# Nanobody mutations against a WG repeat-containing protein

The target was a WG repeat-containing protein from Bacteroidota.

Target sequence: MKMFLILTISLLSFHMVSAQLTPFKDKETQLYGYKSPTGAIIVAPQYSMANAFRNGMAAVNKGAVVKNVTANGGKWGFLDSAGHVAIPLIYDYVQDFRGDSARVVKGRKKYLIDKTGKVIDEIRRYEIIRHPDPIDWKAKQ

Starting nanobody, numbered sequentially: EVQLVESGGGLVQAGESLRLSCAASGSDFFFNQMGWYRQPPGKQREGVAAIFQNGETLYAESVKGRFAISKANAKNTVYLQMNSLRPEDTAVYYCKVDAERIPYWGQGTQVTVSS

The two are predicted to dock like this:
């Protein structure tokens, strides 16, 4: 008797999870959008990079360009689970959300933000380090 | 800081395979992209392959179909499987990772393909 309810709850939970949007890359534009589990396009292709959802938030980038297999530039922000921009694309780098917070970089500063985009801590500041040419990097040590 | 440990280079004959690996260490780092670059003798450094956070891969035209990049996220390790090697693949191969706007480079590993 009680085992039936647990199994049905698991199936219902699977259906609720199946509503989660997934990133896809449009072949013609080479931009990312998001689609439902049934394949319906919910977010039209518009992002240079797009991560899978983690903890209800998905990191997205507009403006990055690929040259010589290297992606450079653009700004990062986050979509909510419905595919709306929840955190504006103002960051140079972001991590995916871990629980209720994410690490982000803007300029030379690194912050911890919550799911509303509110800064909850300034972590550490790192200097921009000019790296040596790969051929010569050992010579500068 | 990020520390990179490269391995897998060596001398092989044309048509053979090698697998390069690059392990990146750091508990609080995130990587926007990881990749391989090479410097052939007397030539400029060129990009070979890259893999992004979302798992997408890019390749230089000269290696498409022969080389495969992959990563093991649990180990922060990127691999380059190099099949059907040719003498023109001879180069020093460098691992590169981007962490928090800072590119980090490995020391390089020599790959030599004899005919």
């Amino acid at each position: 008797m009680k085992m039936f309810l647990i199994l049905t709850i698991s199936l219902l939970s699977f259906h609720m999870v199946s509503a989660q949007l997934t990133p896809f890359k449009d072949k013609e534009t080479q931009l990312y959008g998001y689609k439902s589990p049934t394949g319906a396009i919910i977010v039209a292709p518009q992002y240079s990079m797009a991560n899978a959802f983690r903890n209800g938030m998905a990191a997205v980038n507009k403006g990055a360009v690929v040259k010589n297999v290297t992606a450079n530039g653009g700004k990062w922000g986050f979509l909510d689970s419905a595919g709306h921009v929840a955190i504006p694309l103002i960051y140079d780098y972001v991590q995916d959300f871990r629980g209720d917070s994410a690490r982000v970089v803007k300029g030379r500063k690194k912050y911890l933000i919550d799911k509303t985009g509110k800064v909850i801590d300034e972590i550490r500041r790192y200097e921009i380090i000019r790296h040596p040419d790969p051929i010569d990097w050992k010579a500068k040590q | 800081e990020v520390q990179l440990v490269e391995s897998g280079g060596g001398l092989v004959q044309a048509g053979e395979s090698l697998r390069l690996s690059c392990a990146a260490s750091g508990s609080d780092f995130f990587f926007n992209q990881m990749g391989w670059y090479r410097q052939p003798p007397g030539k400029q450094r060129e990009g070979v392959a890259a893999i992004f956070q979302n798992g997408e891969t890019l390749y230089a035209e000269s290696v498409k179909g022969r080389f495969a990049i992959s990563k093991a996220n649990a180990k922060n390790t990127v691999y380059l499987q190099m099949n059907s090697l040719r003498p023109e693949d001879t180069a020093v191969y460098y691992c590169k990772v981007d962490a928090e706007r800072i590119p980090y480079w490995g020391q390089g590993t020599q790959v030599t393909v004899s005919s």

All structures and effects on binding came from computational prediction rather than measurement.

## D28E + N32L + P103H

Binder D28 formed a salt bridge with target R103, N32 lay against target Y93, and P103 had no stable contact. With these mutations, predicted affinity stayed near that of the starting design, which remained the parent. E28 preserved the charge and the bridge, H103 made no lasting contact, and L32 left target Y93, suggesting that this contact was dispensable.

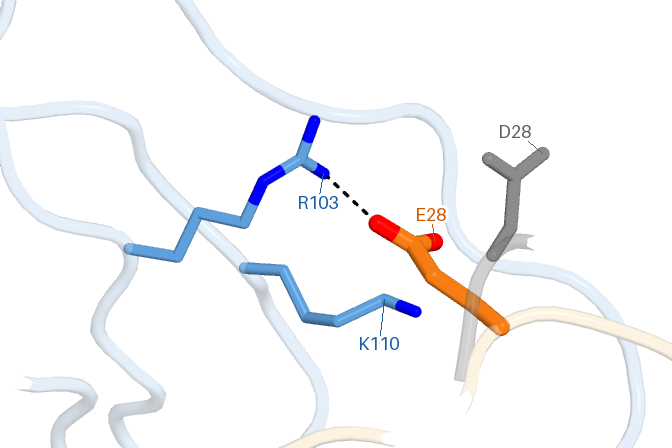
D28E near target R103 and K110, with the old side chain gray, the new one orange and target residues blue. The close-ups each come from a single predicted structure, whose polar contacts are dashed; a bond that most other predictions lack is treated as absent in the text.

## Q33K + L58H + E100Q

Binder Q33 hydrogen-bonded to the backbone of target A71, L58 touched target V66 and V69, and E100 paired with target K110. The mutations severely impaired predicted binding. No reliable complex emerged. Neutralizing E100 would remove a salt bridge, but the other mutations could also have contributed.

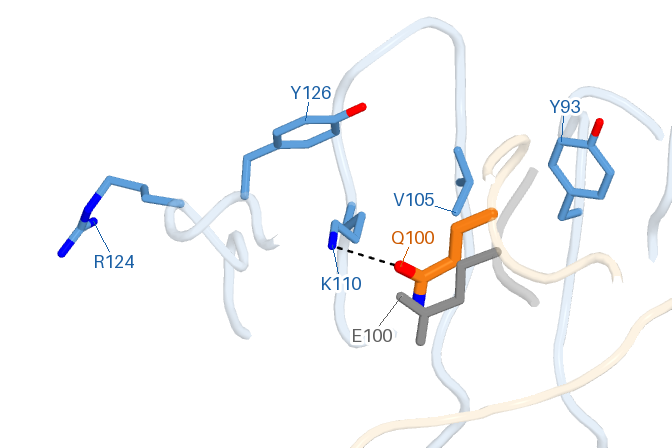
E100Q with target Y93, V105 and K110.

## F30I + R101D

Binder F30 rested on target Q95, while R101 contacted target Y93 and formed a salt bridge with D92. Per the model, the pair probably left recognition intact, and the parent was kept. The branched I30 touched target V94, Q95 and R103. D101 lost the bridge but contacted target Y93 and I128, so gains and losses may have balanced.

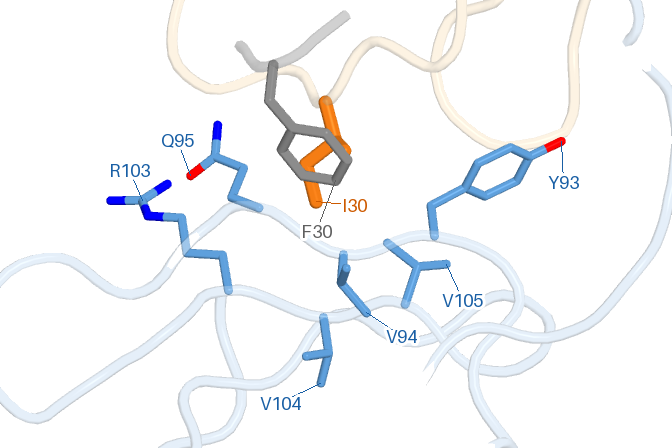
F30I with target V94, Q95 and R103.

## A50W + R101M

Binder A50 sat against target V69, and R101 engaged target D92 and Y93. The variant's complex was likely far looser than the parent's, and no dependable pose was found. Since R101D had been tolerated alongside F30I, the bulky tryptophan was the more plausible cause.

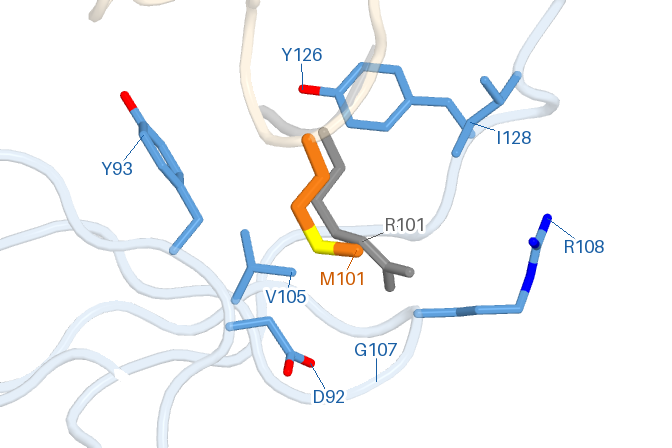
R101M with target D92 and Y93.

## F29E + A50W

Binder F29 only grazed target Q95, and A50 contacted target V69. The computed verdict was severe impairment, again without a credible pose. Although never tested alone, A50W was common to both collapses, suggesting little room beside target V69.

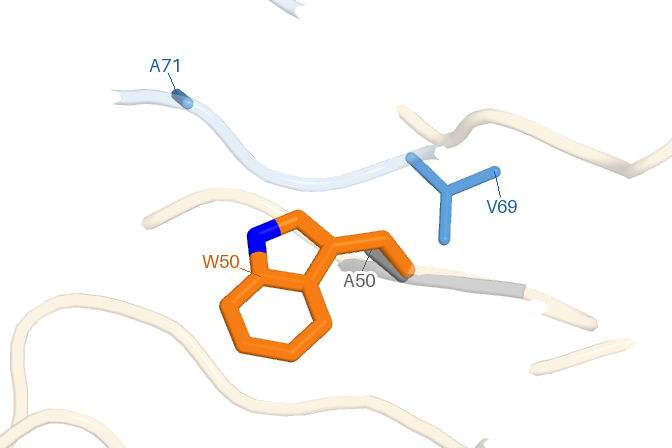
A50W with target V69 and A71, the variant superposed on the parent's pose.

## F30I + G55D + P103S

Of these binder residues, only F30 had a stable contact, with target Q95. Predicted affinity improved, and the variant became the parent. I30 spread across target V94, Q95, R103 and V104, while D55 and S103 stayed unengaged. Binder Q53 and E100 gained hydrogen bonds involving target V94 and Y93, respectively. The loops may have seated better, but F30I had brought no gain with R101D and could not be credited alone.

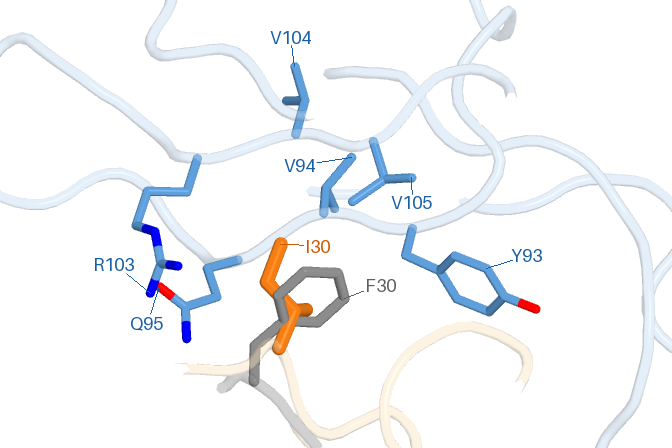
F30I with target V94, Q95, R103 and V104.

## S27G + E100Y

Binder S27 had no persistent partner, whereas E100 touched target Y93 and V105 and paired with K110. The mutations greatly weakened predicted binding. The pose shifted, and Y100 contacted the same residues and hydrogen-bonded to target Q95, but could form no salt bridge. Aromatic packing apparently did not replace the charge, although added flexibility from G27 may also have mattered.

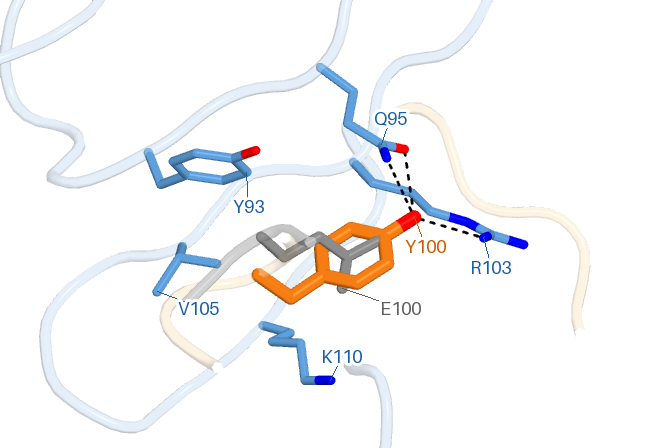
E100Y with target Y93, Q95, V105 and K110.

## N54S + R101D

Binder N54 touched target N51 and hydrogen-bonded to the A50 backbone, while R101 engaged target D92, Y93 and G107. Per the model, the pair probably enhanced recognition, and both mutations were carried forward. In a shifted pose, S54 retained only target N51 and D101 only target Y93, while binder D28 gained a backbone hydrogen bond to target R103. These contacts did not readily explain the gain.

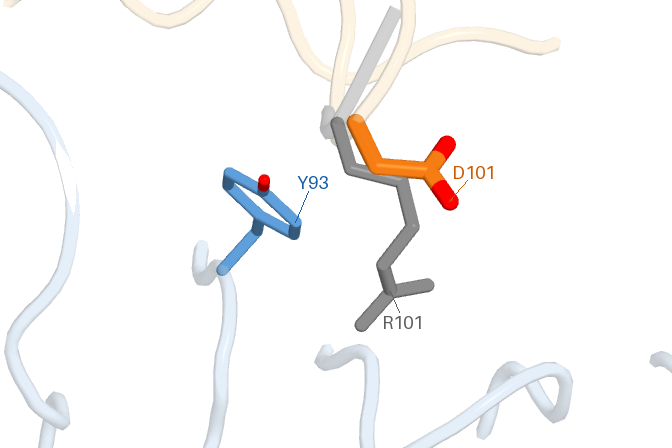
R101D with target Y93.

## F29I + N32D

Binder F29 brushed target Q95, R103 and K110, and N32 lay on target Y93. The resulting complex was likely much looser than the parent's. I29 grazed only target Q95, D32 stayed on target Y93, and binder D28 and I30 both lost contacts. Either a charge against the aromatic ring or the loss of F29 may have unsettled CDR1.

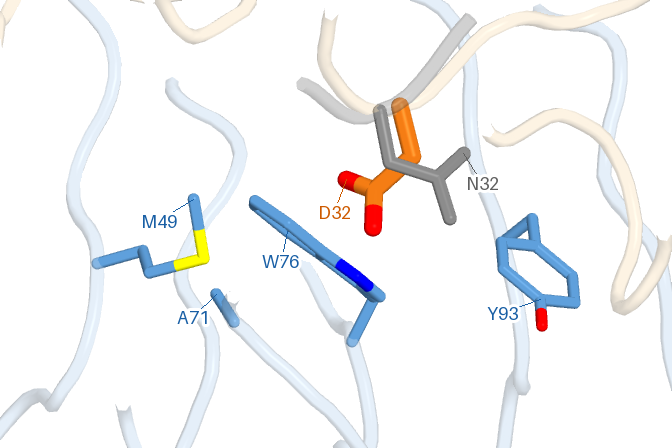
N32D with target M49, A71, W76 and Y93.

## L58G + Y104F

Binder L58 contacted target V66 and V69, while Y104 had no stable partner. The computed verdict was improvement, making this variant the parent. G58 only skimmed target N68 and V69, and F104 remained unengaged. However, binder F52 gained target V69 and T70, and Q53 hydrogen-bonded to target N51. Despite losses elsewhere, removing the leucine may have let CDR2 settle closer.

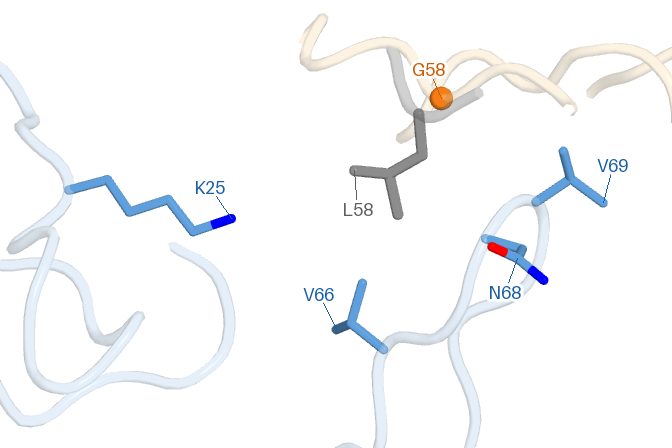
L58G with target V66, N68 and V69.

## N32Q + F52L + F104Y

Binder N32 touched target Y93, F52 covered target V69, T70 and A71, and F104 had no steady contact. Predicted affinity fell below the parent's. The pose moved, with Q32 still on target Y93 and Y104 unengaged, but L52 reached only target V69. Leucine may have been too small to replace the ring.

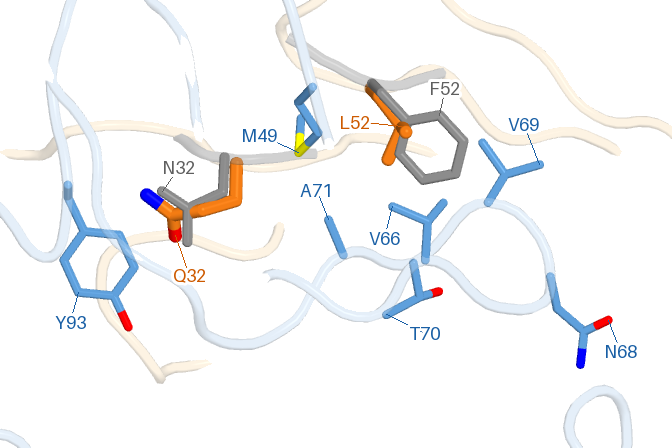
F52L and N32Q with target V69, T70, A71 and Y93.

## N32V + E100L + F104L

Binder N32 lay on target Y93, and F104 lacked a stable partner. E100 touched target Y93 and V105 and now formed salt bridges with K110 and R125. The mutations sharply reduced predicted binding, leaving no trustworthy pose. A hydrophobic leucine between positive charges was a likely cause, though it was not tested alone.

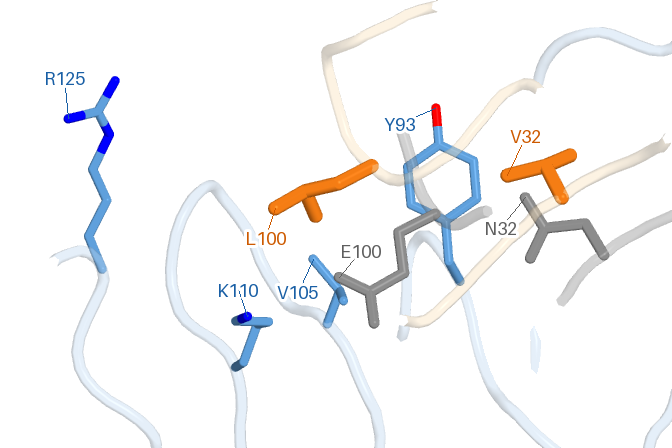
E100L and N32V with target Y93, V105, K110 and R125.

## F52Y

Binder F52 rested on target V69, T70 and A71. Per the model, F52Y probably enhanced recognition, and it was carried forward. Y52 contacted target M49, V66, V69 and A71 and hydrogen-bonded to the V69 backbone. Tyrosine thus kept a ring on this nonpolar patch, with its hydroxyl probably supplying the polar anchor. This apparently outweighed binder E56 losing its bonds to target K25 and Y32.

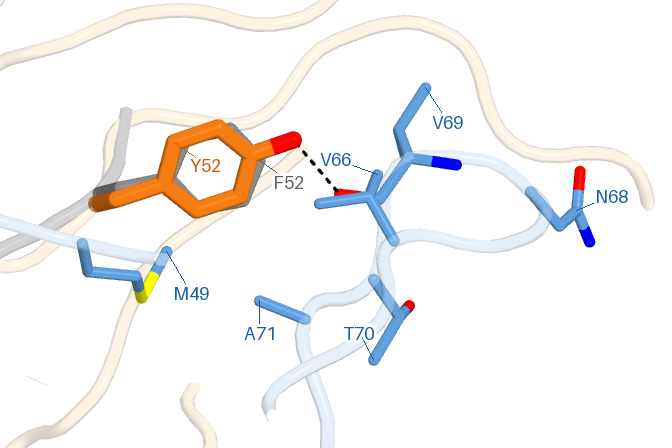
F52Y with target M49, V66, V69 and A71.

## F29L + Y52L + Q53N

Binder F29 lightly touched target Q95, R103, K110 and I128, and Y52 covered the patch around target V69. Q53 hydrogen-bonded to target N51 and the V94 backbone. The variant's complex was likely far looser than the parent's. L29 stayed peripheral, L52 retained only target A71, and N53 lost its hydrogen bonds. The shorter CDR2 side chains probably could not reach their partners.

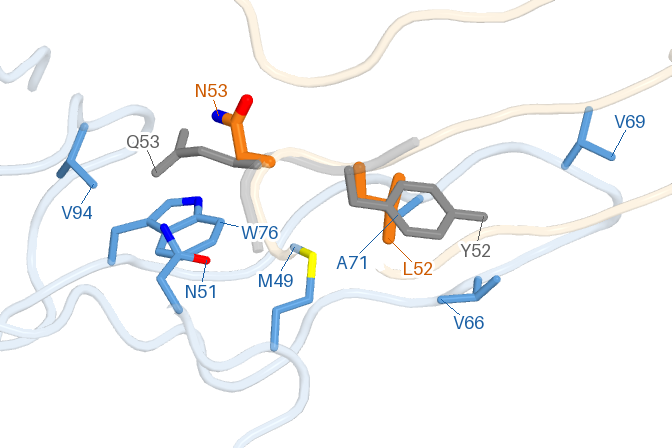
Y52L and Q53N with target N51, V69, A71 and V94.

## E100S

Binder E100 lay against target Y93 and V105 and paired with K110 and R125. The computed verdict on this single mutation was severe impairment. S100 kept its packing and backbone hydrogen bond with target Y93 but lost the other partners, and binder D101 lost its own bridge to target R125. Together with the earlier replacements, this pointed to a need for a long, acidic side chain.

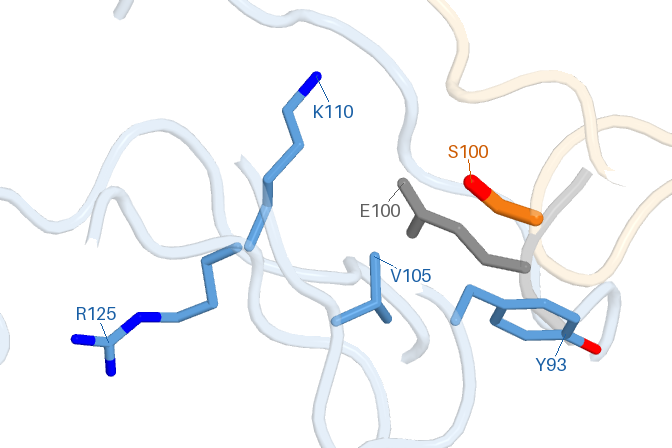
E100S with target Y93, V105, K110 and R125.

## S54G + D98G

Binder S54 contacted target N51, and D98 just reached target T70. Predicted affinity dropped far below the parent's. Both glycines made only slight contact, the pose shifted, and binder I30 left target V94 and V104. Greater loop flexibility may explain why removing such modest contacts cost so much.

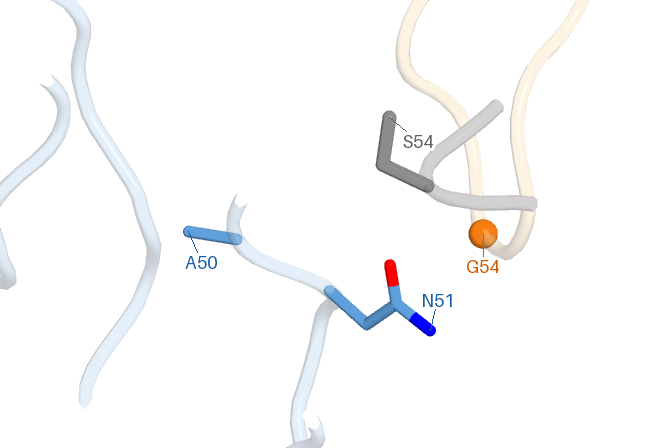
S54G with target A50 and N51.

## Final design

The best design carried F30I + F52Y + N54S + G55D + L58G + R101D + P103S + Y104F. It had a confidently modelled interface and far better predicted binding than the starting nanobody.

Final sequence: EVQLVESGGGLVQAGESLRLSCAASGSDFIFNQMGWYRQPPGKQREGVAAIYQSDETGYAESVKGRFAISKANAKNTVYLQMNSLRPEDTAVYYCKVDAEDISFWGQGTQVTVSS

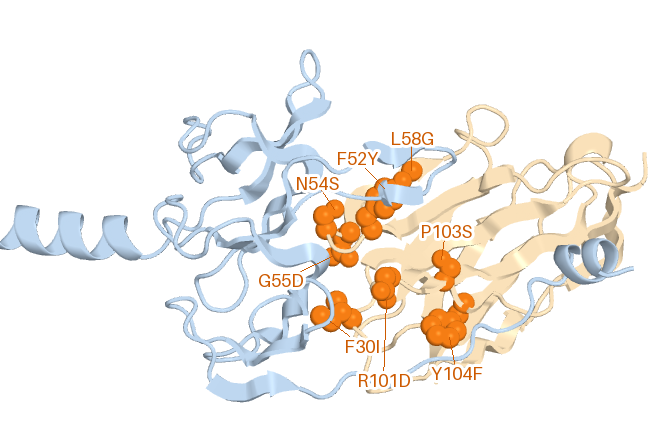
The final complex, with the target pale blue, the binder pale orange and mutated side chains as orange spheres.

## What the target favored

The clearest predicted preferences were for binder glutamate at 100, pairing with target K110 and R125, and tyrosine at 52, covering target M49, V66, V69 and A71 while bonding to the backbone. Both were supported by single mutations.

Evidence from combined mutations favored a branched hydrophobic residue at binder position 30, against target V94, Q95, R103 and V104, and glutamine at 53 to reach target N51 and V94. Small residues suited binder positions 50 and 58 near target V69, and D101 complemented target R125. Binder Q33 and Y37 supplied hydrogen bonds to target A71 and T70.

The predictions disfavored uncharged residues at binder position 100, tryptophan at 50 and leucine at 52. Less certainly, they argued against replacing binder F29 or placing glycines at 54 and 98 together.